Researcher: The target is 4a-hydroxytetrahydrobiopterin dehydratase from Cyanophyceae: MVLANKANSSPEDIGANLTPDEIKDSLGVLTGWDLVDGHHLHKAWTFQDFSSALDWVSHAGAICEKQGHHADFKLGWGYAEAITYTHQSEGLTRADIALATELDSIEGVDMS

The starting binder is a nanobody, numbered sequentially along its chain: EVQLVESGGGLVQAGGSLRLSCVASGIDFDSSGMAWYRQPPGNERDWVATIIRKKKNYADSVKGRFTVSRDNAKNTLYLQMNSLEPEDTATYYCWDVLYMIWGQGTLVTVSS

Modelled complex:
Amino acid sequence: MVLANKANSSPEDIGANLTPDEIKDSLGVLTGWDLVDGHHLHKAWTFQDFSSALDWVSHAGAICEKQGHHADFKLGWGYAEAITYTHQSEGLTRADIALATELDSIEGVDMS
Amino acid sequence: EVQLVESGGGLVQAGGSLRLSCVASGIDFDSSGMAWYRQPPGNERDWVATIIRKKKNYADSVKGRFTVSRDNAKNTLYLQMNSLEPEDTATYYCWDVLYMIWGQGTLVTVSS
């Protein structure tokens, strides 16, 4: 889902830094995501092998392309990590929350 | 024109059950992560449960007693609350993760 295509969202709302309350509410929903330094969200996933982690990152990358918003990824044997924040705001916006929820929704990849 | 409307609240005796509903309009409901929060009298709003596609997560305080579900054909989010305790007394809100909007809330009162 691409935030720029949401019918009722204003550009100001999409690009604005989240308030502390909005971040708190979002973290309640984003199980396993950590807020780091009040600046970015971080989460790690585990897998059986490198191939499964790579497949997950490939699916995650496709989501980033569809969203027009991109996380940084780390990939290793049996793990992948994602880091998301909005460079223009040096913090979190709705785009980061939207991306994090879509990454949490990835299915059909063997995860442990 | 995005709107969330909660219903199903009321007065119930401890040990009882209620089912809350939240009807969504103006959003791509199938793609949205949805959550329930509650605000006890005189307290901050607390996360209760989340459903992202088929993945469900619960606060420890409600695990085993509450079940979140969704009916995408009806654009409706549900919260089945069983074994209610006086501490569950609160206004219950649904929340759309992507649009970051709240409903008006529905009051649940659990009497001893």

How does it sit?

Modeller: The structures and every verdict on binding come from computation, not measurement. The nanobody lies against a mostly helical surface. Its Y37, W47, T50, W95 and V97 gather around the target's D25 to V29, while CDR3's L98 and M100 reach the target's L18, R94, I97 and A98. Binder E44 and R53 form salt bridges with target K24 and E102, respectively.

Researcher: Binder T50 in CDR2 and V97 in CDR3 both touch target V29, and V97 also meets target T101. Tell me what T50I/V97F does to affinity.

Modeller: It lowers predicted affinity sharply, and no reliable pose emerges. Larger side chains may crowd V29, but either mutation could be responsible.

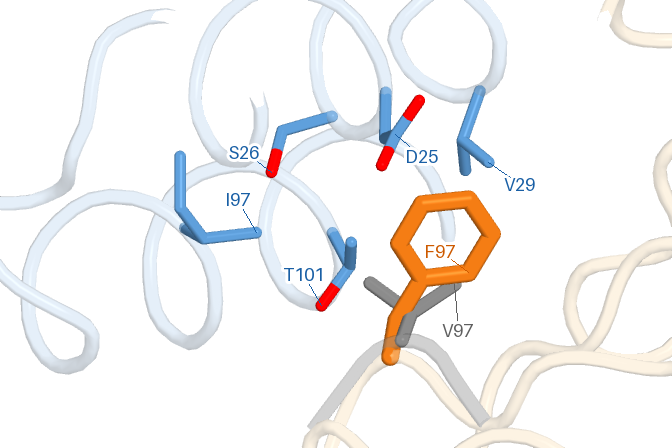
V97F laid onto the earlier pose near target V29 and T101, with the old side chain gray, the new one orange and target residues blue. The close-ups each come from a single predicted structure, whose polar contacts are dashed; some don't hold up in repeat predictions, and the text doesn't count them.

Researcher: In CDR2, R53 pairs with target E102 and hydrogen-bonds to S105, while K54 grazes target E107. Say we engineer in R53Y/K54I. Gain, loss or no real change?

Modeller: A predicted loss, with the placement uncertain. Removing two positive charges beside target glutamates plausibly hurts.

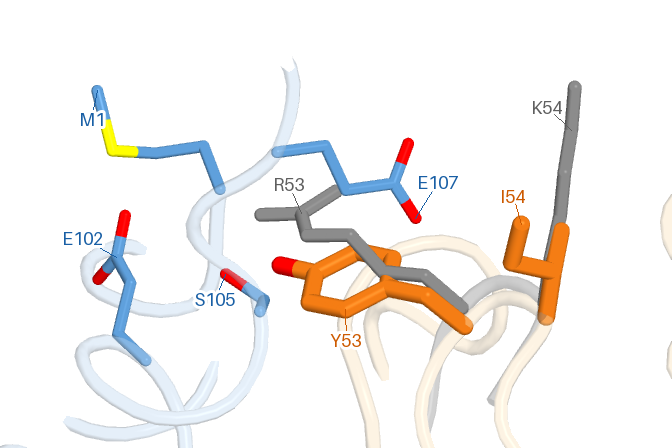
R53Y/K54I beside target E102, S105 and E107.

Researcher: Does R53Y/V97F, replacing that same salt-bridging arginine and the valine against target V29, weaken the hold?

Modeller: Yes, the modelled hold is much weaker, again without a dependable pose. Both variants containing F97 fare very poorly, which suggests limited room there, though neither isolates it.

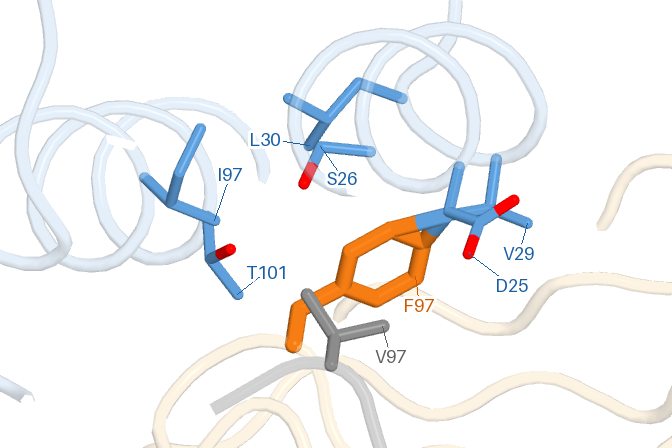
V97F near target S26, V29, I97 and T101.

Researcher: In CDR3, L98 rests on target A98, and M100 on target L18, R94 and I97. Does L98Y/M100W outperform the baseline?

Modeller: It does in the prediction, and becomes the baseline. Y98 keeps target A98, adds M1, T101 and E102, and hydrogen-bonds to E102 and, through backbone, K6. W100 keeps the methionine's partners and adds target E22. Binder R45 gains a salt bridge to target D25, though binder W95 loses some packing. The rings probably cover this surface more fully, but their contributions can't be separated.

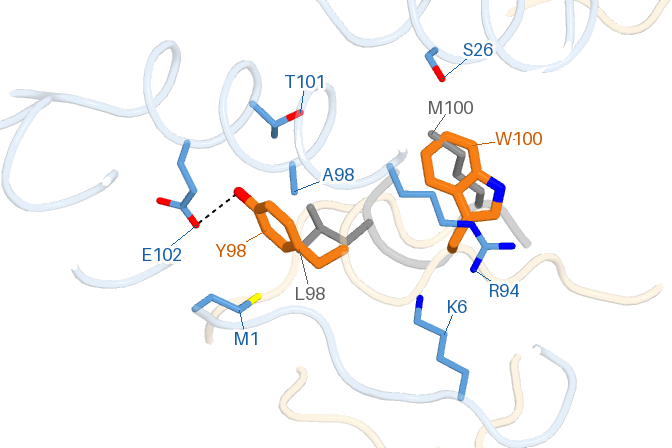
L98Y/M100W among target M1, K6, R94, A98, T101 and E102.

Researcher: CDR2's N57 only brushes target T31. What does N57D do to affinity?

Modeller: It leaves predicted affinity about unchanged, so we keep N57. Aspartate brushes T31 just as lightly, and so marginal a contact probably matters little.

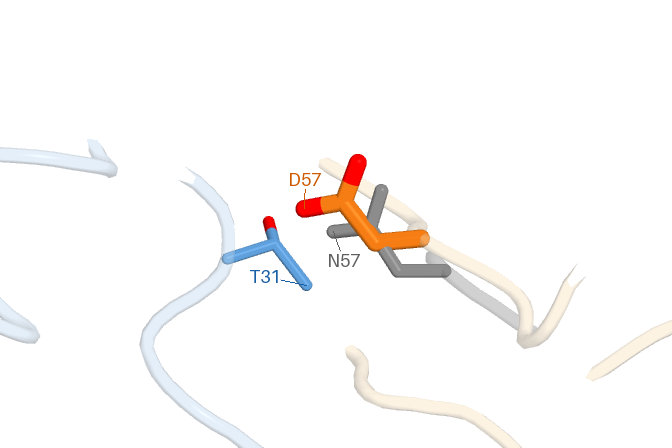
N57D beside target T31.

Researcher: Binder W100 lies against target L18, E22, R94 and I97. With W100K, is there a gain, a loss or neither?

Modeller: A large computed loss, with no convincing pose. Lysine could in principle pair with E22, but it likely covers the leucine and isoleucine poorly and brings positive charge near R94.

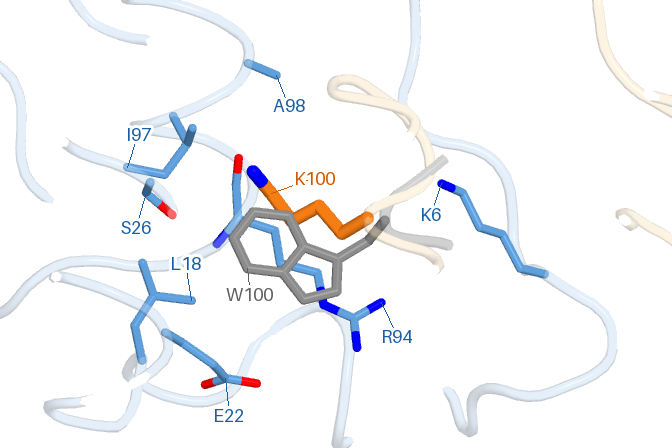
W100K laid onto the earlier pose among target L18, E22, R94 and I97.

Researcher: Next to that tryptophan, Y99 lies on target K6 and makes a backbone hydrogen bond with it. Does Y99W/W100N loosen the hold?

Modeller: Yes, the expected hold is far weaker and the pose unresolved. Another polar replacement for W100 fits a need for nonpolar bulk there, although Y99W may contribute.

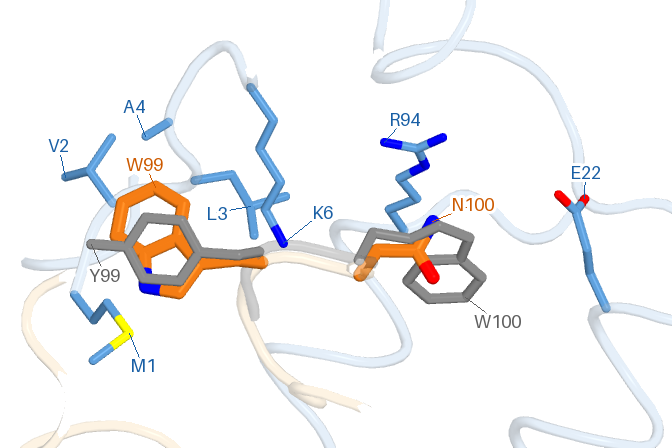
Y99W/W100N laid onto the earlier pose near target K6, E22 and R94.

Researcher: In the baseline, binder V97 touches target T101. Does V97P bind better?

Modeller: It is predicted to, and we carry it forward. P97 sits against target V29, as binder A35 now does too. Binder I52 shifts from target T101 to D104 and S105, while binder Y98 loses T101 and R53 loses its E102 salt bridge. Compact, rigid proline may set CDR3 in a shape that seats the binder better.

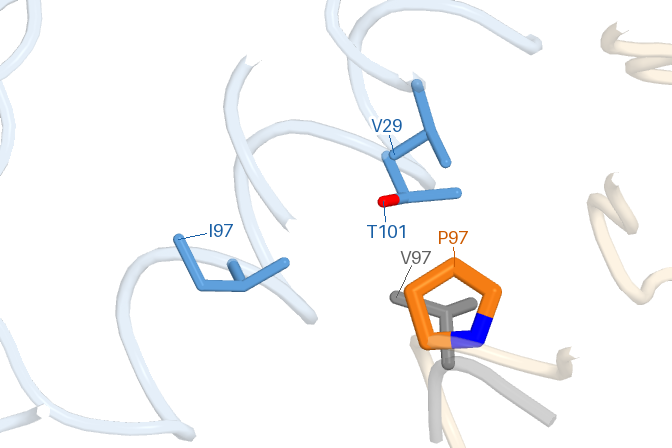
V97P near target V29, I97 and T101.

Researcher: So CDR1's A35 meets target V29, and CDR2's I52 meets D104 and S105. Tell me the effect of A35W/I52L.

Modeller: Predicted affinity falls steeply, and no trustworthy pose remains. Tryptophan probably overfills the alanine's space, though the leucine's different branching could also matter.

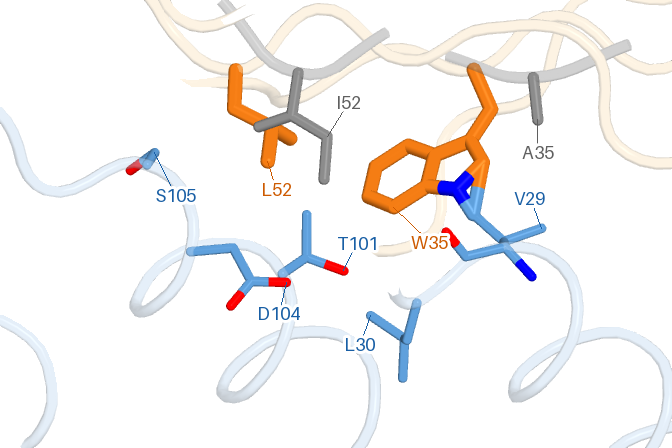
A35W/I52L near target V29, T101, D104 and S105.

Researcher: S32 in CDR1 has no lasting contact with the target. Say we make S32N. Gain, loss or no real change?

Modeller: No real change is predicted, and the baseline stays. Asparagine finds no lasting partner either.

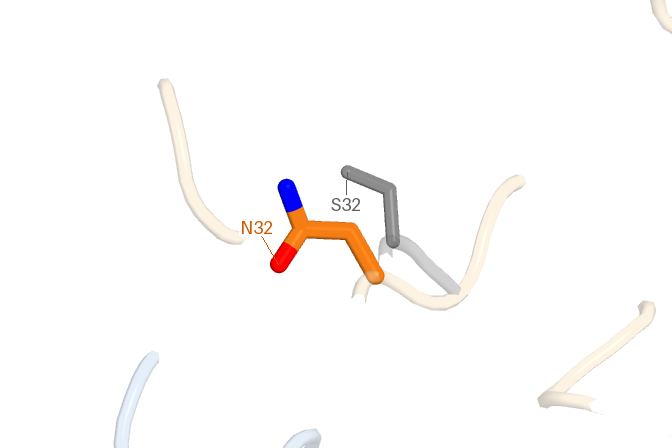
S32N, with no target residue close enough to be drawn.

Researcher: CDR2's K55 hydrogen-bonds to the backbone of target D104. Does K55R reduce the hold?

Modeller: No, the modelled hold is about the same, so K55 stays. Arginine reaches the backbones of both target D104 and I106, but the extra bond may be too exposed to water to add much.

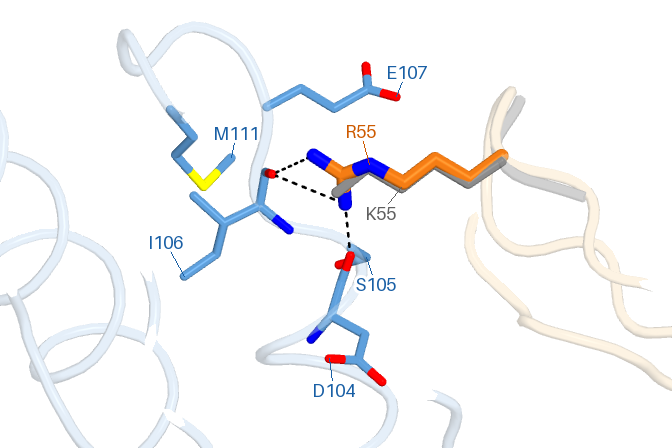
K55R near target D104, S105 and I106.

Researcher: Binder R53 now hydrogen-bonds to the backbone of target S105 and lies against S105 and E107. Does R53I outperform the baseline?

Modeller: No, it underperforms in the prediction. Isoleucine keeps only the packing on S105, and binder K55 loses its bond to target D104. This acidic edge seems to prefer a long hydrogen-bond donor, consistent with the R53Y variants.

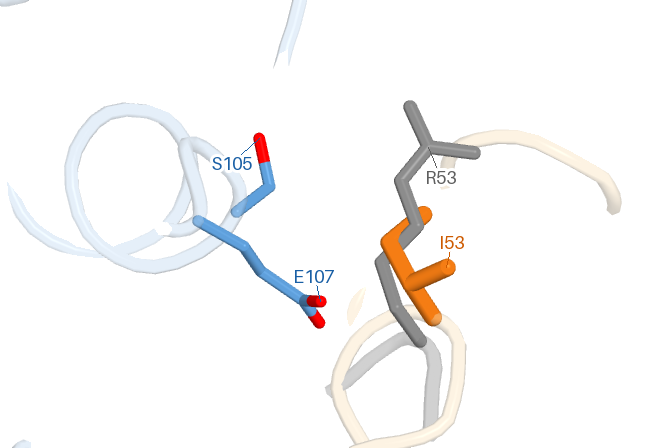
R53I beside target S105 and E107.

Researcher: Next door, binder I52 rests on target D104 and S105. What does I52S do to affinity?

Modeller: It lowers computed affinity. Serine hardly reaches D104, and binder R53 and K55 both lose their hydrogen bonds to the target's backbone, although binder Y98 picks up target E102. Isoleucine's bulk probably braces CDR2 so that its neighbours can bond.

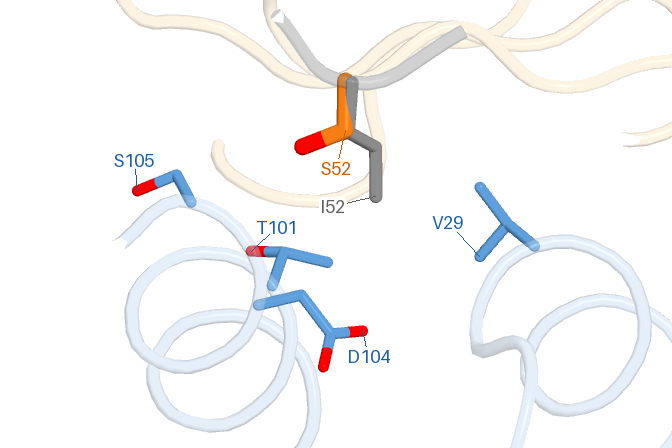
I52S near target T101, D104 and S105.

Researcher: G33 in CDR1 only skims target T101. Say we put in G33V. Gain, loss or neither?

Modeller: A predicted gain, making this the baseline. Valine packs against T101, apparently filling space that glycine leaves empty. Binder T50 gains a hydrogen bond to target V29's backbone, and binder Y98 settles on target E102. Binder R53 gives up packing on target S105 but forms a salt bridge with E107.

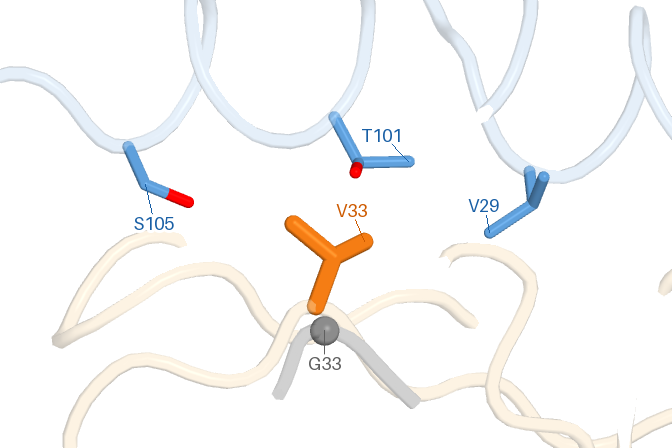
G33V near target V29, T101 and S105.

Researcher: Neither D30 nor S32 in CDR1 keeps steady contact with the target. Does D30I/S32N weaken the hold?

Modeller: No, the predicted hold is firmer, and both mutations are kept. I30 has no steady partner and N32 only grazes target S105, so the contacts don't explain it. S32N alone was neutral, but that was before G33V, so D30I can't simply take the credit.

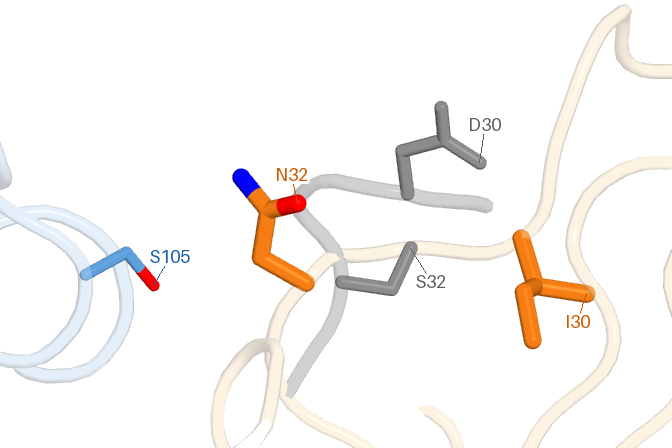
D30I/S32N with target S105.

Researcher: CDR1's I27 also makes no stable target contact. Is I27T an improvement on the baseline?

Modeller: No, its computed binding is on par, and I27 stays. Threonine likewise stays clear of the target, which probably explains the tolerance.

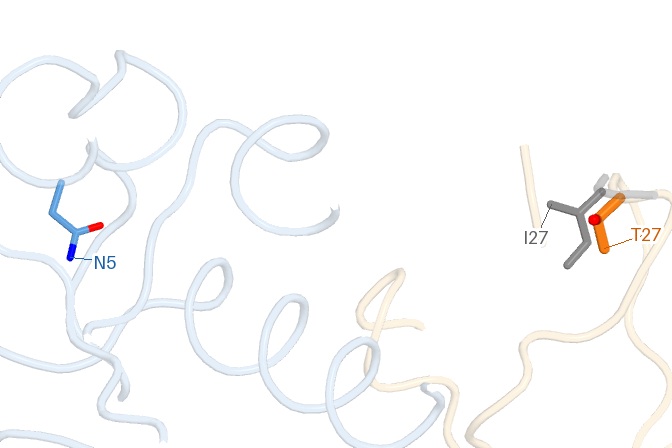
I27T with target N5.

Researcher: Binder T50 packs against target V29 and bonds to its backbone, while R53 bonds to target S105 and pairs with E107. Tell me what T50G/R53M does.

Modeller: It greatly lowers predicted affinity. Glycine loses hold of V29, although binder W47 now touches it. Methionine lies against S105 and E107 but makes neither the hydrogen bond nor the salt bridge. Losing polar anchors at two sites probably explains the drop, in unknown proportions.

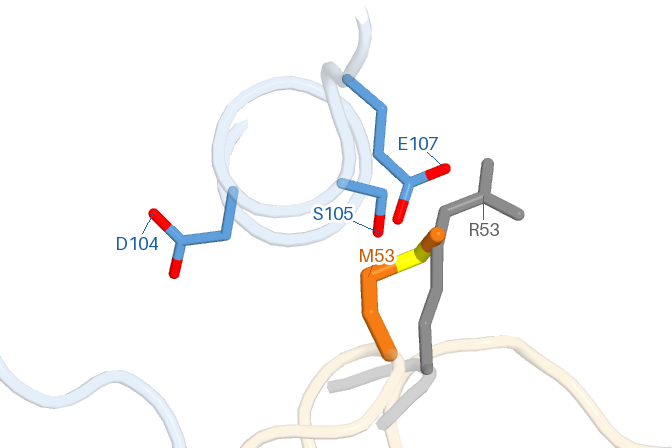
R53M near target D104, S105 and E107.

Researcher: Which design comes out best overall?

Modeller: The one carrying D30I/S32N/G33V/V97P/L98Y/M100W, predicted to bind far better than the start and with a confidently modelled interface: EVQLVESGGGLVQAGGSLRLSCVASGIDFISNVMAWYRQPPGNERDWVATIIRKKKNYADSVKGRFTVSRDNAKNTLYLQMNSLEPEDTATYYCWDPYYWIWGQGTLVTVSS

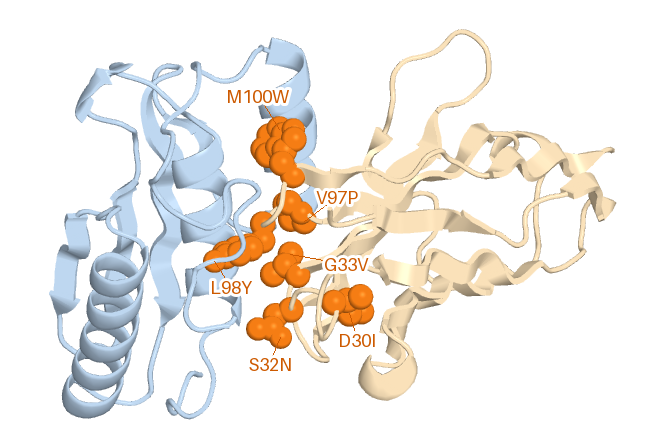
The final complex, with the target pale blue, the binder pale orange and side chains that differ from the start as orange spheres.

Researcher: What does this target want from a binder?

Modeller: The predictions favor a close fit around target V29 and T101, supplied by compact side chains at binder V33, A35, T50 and P97. Variants that put large aromatics at 35 or 97 fare very poorly, though always alongside another mutation. Aromatics suit the neighbouring surface, with binder Y98 on target A98 and E102, and W100 over target L18, E22, R94 and I97.

In CDR2, they favor bulk at I52 against target D104, and an arginine at 53 that bonds to target S105 and E107. The retained binder residues Y37, W47, W95 and W102 cover the target's D25 to V29 stretch, while binder E44, R45 and D46 pair with target K24 and D25, though no variant tests these. The substitutions tried at binder 27, 55 and 57 make little difference. For predicted binding, avoid crowding target V29, putting a polar residue at binder 100, shrinking I52 or stripping R53 of its charge and hydrogen bonds.